# Mutating a nanobody against a DUF4826 protein

A tryptophan on a helix near the C-terminus marks this site on the DUF4826 domain-containing protein of Pseudoalteromonas luteoviolacea. Nearby lie leucines, isoleucines and a two-proline loop between strands.

Target sequence: MSNSQQQKSLQSWQREQLHVAQRYLAEKGIITNKVIEKECRILPPALAIWRLEDQKGKGYWAVSGQVPTDAVEVKVANTARDVLRHLSFQWQLKADGIMSSGIKDKTQVDFANLLVNKAHDIYAIYDNDKLWANVAS

Starting nanobody: QVQLQESGGGLVQAGGSLRLSCVASGRSIYGDSMVWFRQAPGKERKFVAAIALSTTKYAESVKGRFTISRDNAKNTVHLQMNSLKPEDTAVYYCHSLNFVTLGEYWGKGTQVTVSS

Computed backbone of the complex, before any changes:
Amino acid sequence: MSNSQQQKSLQSWQREQLHVAQRYLAEKGIITNKVIEKECRILPPALAIWRLEDQKGKGYWAVSGQVPTDAVEVKVANTARDVLRHLSFQWQLKADGIMSSGIKDKTQVDFANLLVNKAHDIYAIYDNDKLWANVAS
Amino acid sequence: QVQLQESGGGLVQAGGSLRLSCVASGRSIYGDSMVWFRQAPGKERKFVAAIALSTTKYAESVKGRFTISRDNAKNTVHLQMNSLKPEDTAVYYCHSLNFVTLGEYWGKGTQVTVSS
């Protein structure tokens, strides 16, 4: 992490989002105790992509921020970029499942619409070859 | 890499408005986290507003008065400042953080002075 004062003002957002991601996994019975920082990608205030490991060294990707919190095992995506593609498709499938079900309330419809909108947002980041290929430090 | 240039500062009466611009050159800032900070004399830099993609966040002290926006075609971020107060007096800095490289850059700042 950078030591600039501007980075310090963003650190509380990062800690909150990591907590959100880890709590999500803990609710599924997965206790994470290691963050692989080099593989994480952070886009305040919108999105964080976390590369985490559980107590036995099994790897996970998790996302948090102004997106649905979600997590997948590392085997489904090799990079933070691939996580965005994977989750974009998963969120669209979930939205289709909600909309194809029987009678559903407004909360379920709103959630399905959120999933589609956020899937399009993260897919746009994934699909931007110039962002990933031409960004040199 | 990326060069950030702020403009639009100046002297304004309390209750007035200013629109700051931050023009980026060197590469697209589409996938960056773009942040405005401000620094009053003798104080630490303070967060003002951030935008990434379509998501925004504001410091509580400016919420409802300031609006951050981005024009991707012009590679520019704006800060619309309304209902200005003397305590908004500061140098305003534009900051970028790239999502992929984690590279960050600062503009030189633009002075905003709000007289009572």

Every structure and binding effect described here was computed, and none was measured. Numbering runs sequentially along each chain, without an antibody scheme.

Initially, the binder's CDR3 placed F99 against target R41, I42, L43, L47, I125 and W132, while V100 made a backbone hydrogen bond to target R41. CDR1 residue S33 bonded to the backbone of target P44, and CDR2 covered target L43, P45 and A46. Each step mutated the baseline, the best design so far.

## Step 1

With D32M/T55V/L97Y/F99Y, predicted affinity fell. The binder shifted: Y97 lost the leucine's contact with target P44, and Y99 kept only target I42. M32 and V55 touched what their predecessors had. The tyrosines may have fitted this nonpolar surface poorly, but no mutation was isolated, and the baseline stood.

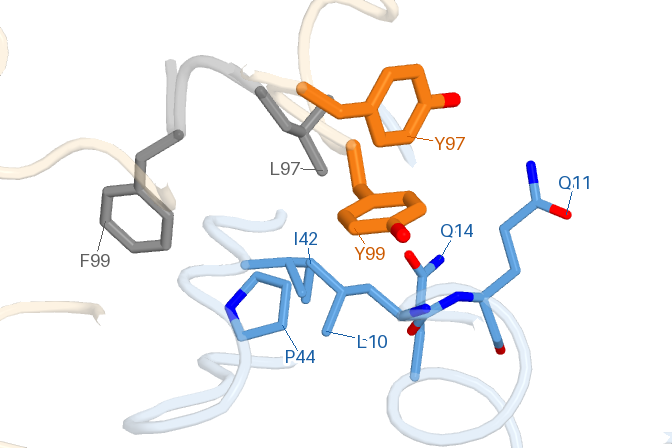
F99Y and L97Y near target Q14, I42 and P44, with the old binder laid onto the new pose, old side chains gray, new ones orange and target residues blue. The close-ups each come from a single predicted structure, whose polar contacts are dashed; the discussion ignores those that don't recur across predictions.

## Step 2

F99S alone lowered predicted affinity. Where phenylalanine had spanned the target's hydrophobic patch, serine reached only target L43. It was probably too small and polar to cover that surface, and F99 was retained.

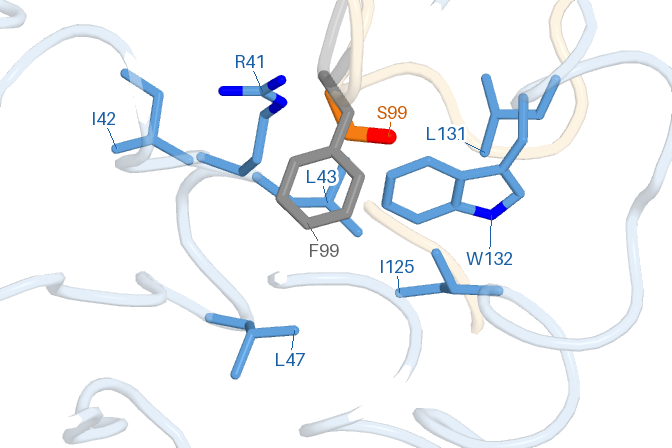
F99S among target R41, I42, L43, L47, I125 and W132.

## Step 3

Predicted affinity fell sharply for Y30N/L97H/F99Y/T101V, which was discarded. No reliable binding arrangement emerged. Binder Y30 and T101 had only grazed the target, whereas L97 and F99 had packed against it, so added polarity at the latter positions is a plausible but unproven cause.

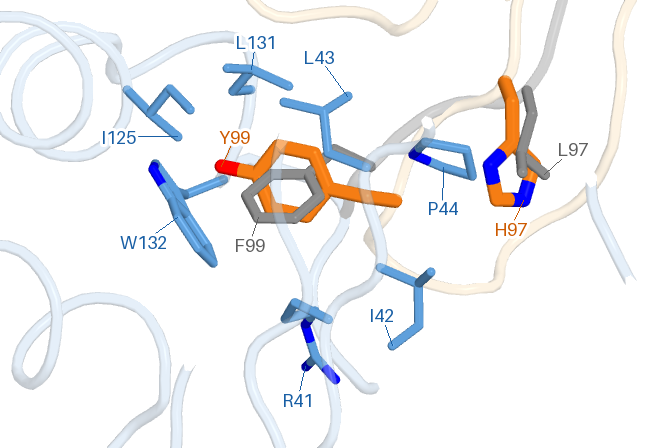
F99Y and L97H beside target L43, P44, I125 and W132.

## Step 4

V100I left predicted affinity essentially unchanged. Valine had touched target L131 and W132; isoleucine touched W132 and V135 and lacked the backbone bond to target R41. This apparently even exchange left V100 in the baseline.

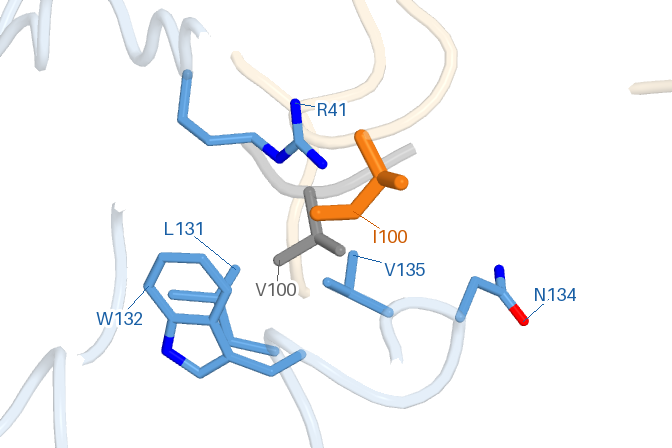
V100I beside target R41, L131, W132 and V135.

## Step 5

A50V raised predicted affinity and entered the baseline. Both side chains at this CDR2 position rested on target P45, but valine's extra methyl groups probably covered the proline ring more fully. The gain came although binder T55 left target Q66 and binder E104 lost its hydrogen bond to target Q7.

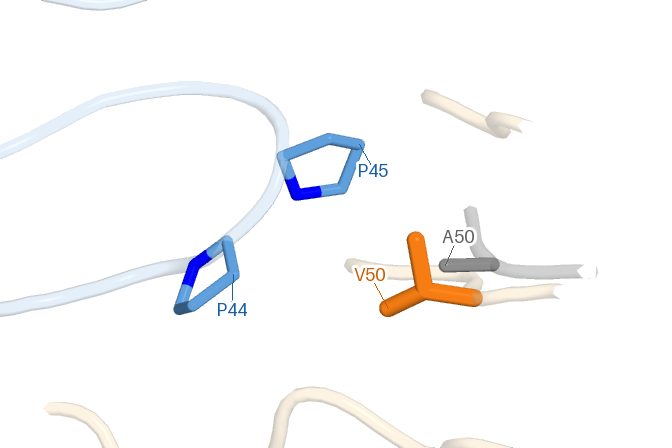
A50V next to target P44 and P45.

## Step 6

V35I/T55S/F99Y/E104S produced a steep fall in predicted affinity and was dropped. S55 added hydrogen bonds to target Q66 and K118, Y99 kept the phenylalanine's partners, and position 104 remained out of steady contact. However, the binder moved, I35 loosened from target L10, and binder Y30 lost target N128 and K130. The contacts did not single out a cause.

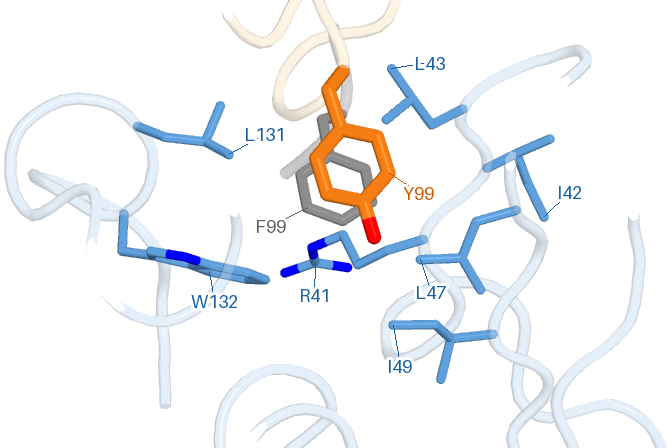
F99Y among target R41, I42, L43, L131 and W132.

## Step 7

After L102A, predicted affinity held steady. Shortening this CDR3 leucine removed its contact with target I42, but the binder resettled with Y30 on target A124 and L53 on target I125, perhaps compensating. The baseline kept L102.

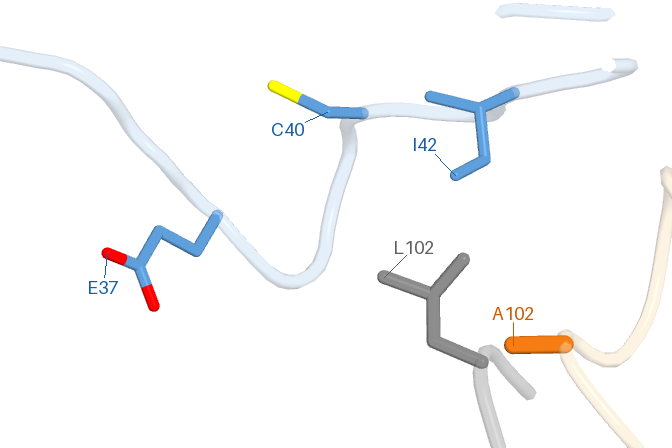
L102A near target E37, C40 and I42.

## Step 8

Predicted affinity rose with N98S, which was carried forward. Asparagine had merely brushed target I42 and V135, and serine brushed only I42, so the effect was probably indirect, through the shape of CDR3. In the shifted complex, binder Y30 moved from target N128 and K130 to A124, and binder L53 reached target D121.

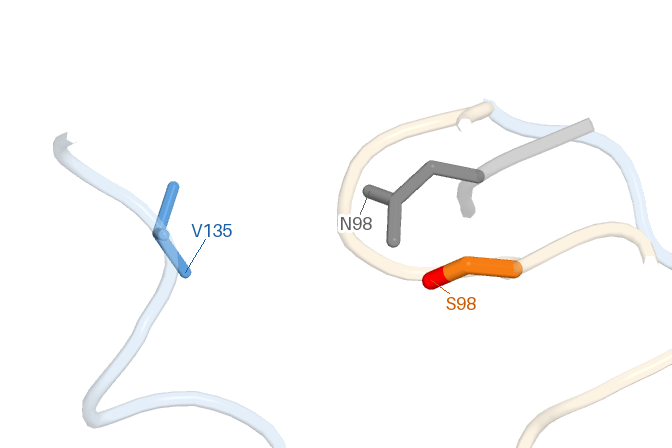
N98S near target V135.

## Step 9

S54T brought predicted affinity down, so S54 stayed. This CDR2 serine had donated a hydrogen bond to target D121, whereas threonine made no lasting contact. Threonine also carries a hydroxyl, but its methyl may have hindered alignment in this particular setting.

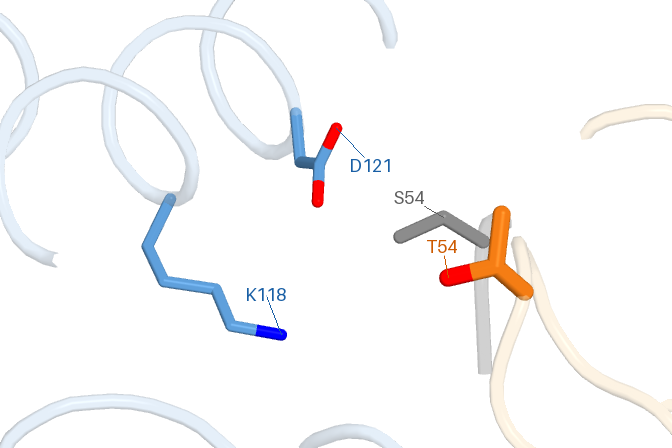
S54T near target K118 and D121.

## Step 10

S98P caused a large fall in predicted affinity and was not kept. Like serine, proline only grazed target I42, yet the binder shifted: Y30 returned to target N128 and K130, and S54 lost its bond to target D121. Proline's rigid backbone plausibly bent CDR3 unfavorably.

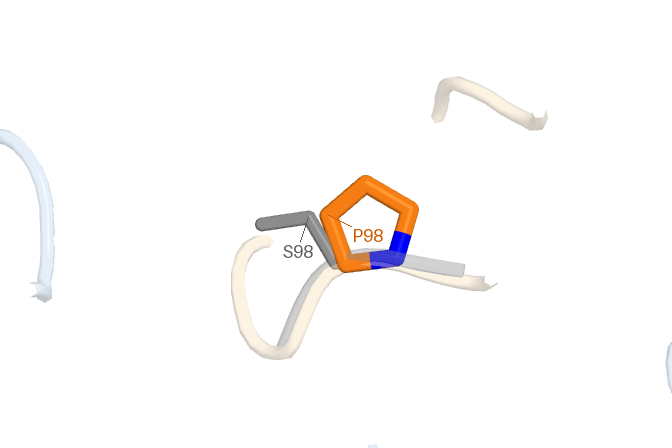
S98P, with the old binder laid onto the new pose and no target residue close enough to draw.

## Step 11

With S28T/Y30F/S54T/F99I, predicted affinity rose, and all four mutations joined the baseline. In CDR1, T28 packed against target L131, which serine had barely reached, and F30 added target I125 to the tyrosine's contact with A124. I99 covered less than phenylalanine, but kept target L43 and I125 and gained a backbone hydrogen bond to target R41.

T54 now preserved the bond to target D121 that it had lost in step 9, suggesting that its fit depended on its surroundings. Nonpolar packing by CDR1 may have helped, but no single mutation could be credited.

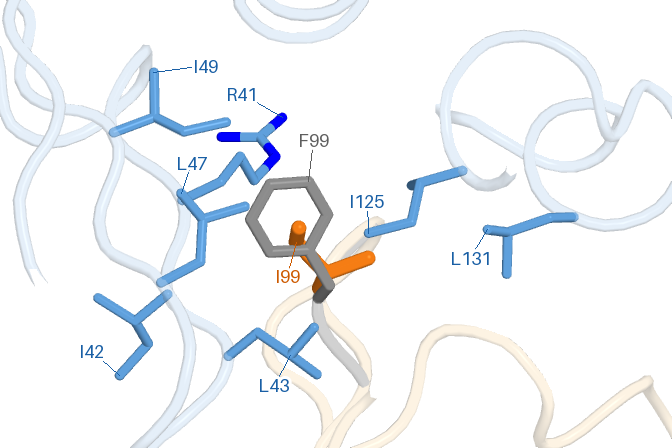
F99I among target R41, L43, L47, I125 and L131.

## Step 12

V100D sent predicted affinity sharply down, with no dependable complex, and was rejected. Valine had lain against target L131, W132 and V135. Stripping water from a carboxylate there would probably be costly, consistent with nonpolar isoleucine being tolerated in step 4.

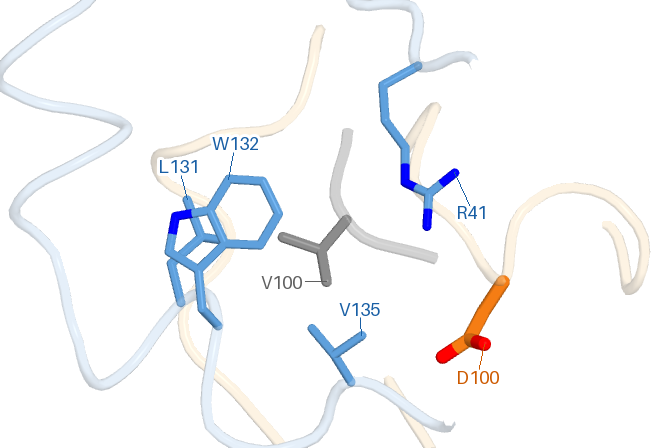
V100D, laid onto the earlier design's pose, beside target R41, L131, W132 and V135.

## Step 13

For F30N/D32E/L53G/L97E, predicted affinity fell far below the baseline, which remained in place. The variant could not be positioned with confidence. Binder D32 had been marginal, but F30 had covered target A124 and I125, L53 target L43 and I125, and L97 target I42 and P44. Removing so much hydrophobic packing at once was the likely cost.

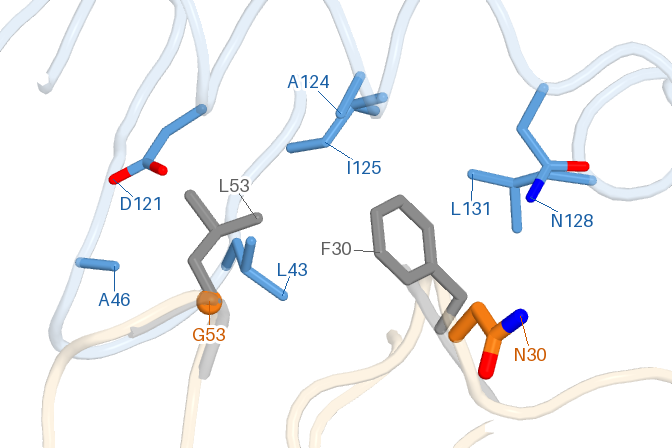
L53G and F30N, laid onto the earlier design's pose, near target L43, A124 and I125.

## Step 14

G103K made no appreciable difference to predicted affinity and was not adopted. Neither residue at this CDR3 position contacted the target steadily, so the lysine presumably faced solvent.

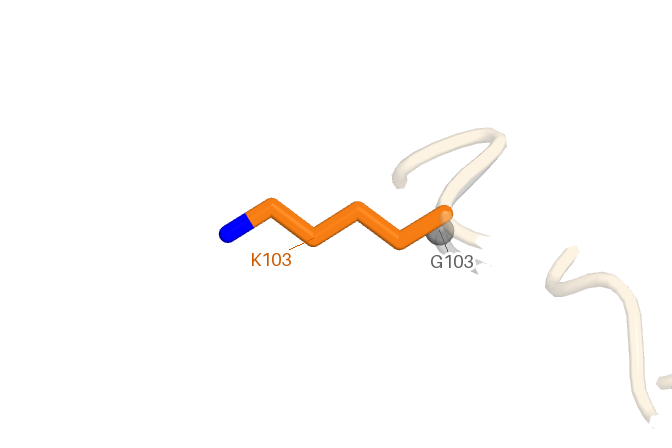
G103K, with no target residue close enough to draw.

## Step 15

Predicted affinity fell steeply with D32V, leaving the baseline as it was. No convincing complex formed, although the aspartate had only skimmed target L43. Its contacts could not explain the loss; it may instead have supported the conformation of CDR1.

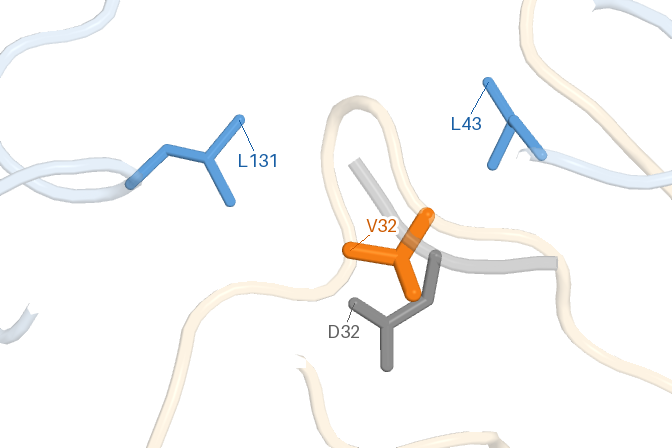
D32V, laid onto the earlier design's pose, near target L43 and L131.

## What the target wants

The best design came from step 11 and carried S28T/Y30F/A50V/S54T/N98S/F99I. Its predicted affinity was far above that of the start, and its interface was modelled with confidence.

Final nanobody: QVQLQESGGGLVQAGGSLRLSCVASGRTIFGDSMVWFRQAPGKERKFVAVIALTTTKYAESVKGRFTISRDNAKNTVHLQMNSLKPEDTAVYYCHSLSIVTLGEYWGKGTQVTVSS

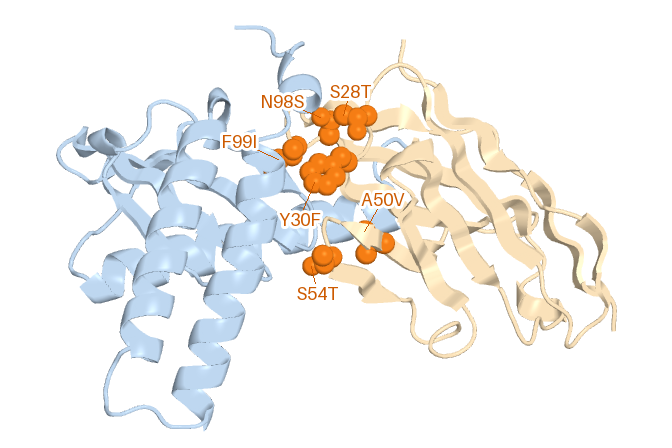
The whole final complex, with the target pale blue, the binder pale orange and side chains that differ from the start as orange spheres.

The predictions favored nonpolar side chains over the target's hydrophobic surface: binder V50 on target P45, L53 and I99 on target L43 and I125, L97 on target I42 and P44, and valine or isoleucine at 100 against target W132. Binder T28 and F30 extended this cover to target L131 and A124, although they were tested only in combination.

Hydrogen bonds completed the favored interface, from binder S33 to the backbone of target P44, from the backbone of binder 99 and 100 to target R41, and from a well-aligned hydroxyl at binder 54 to target D121. Serine was preferred at binder 98, while 102 and 103 tolerated the changes tried.

In the binder, the predictions argued against serine at 99, aspartate at 100, proline at 98 and valine at 32. Tyrosine at 99 and replacements of L97 appeared only in combinations that lowered predicted affinity. Even residues that scarcely touched the target, such as binder D32 and S98, called for care.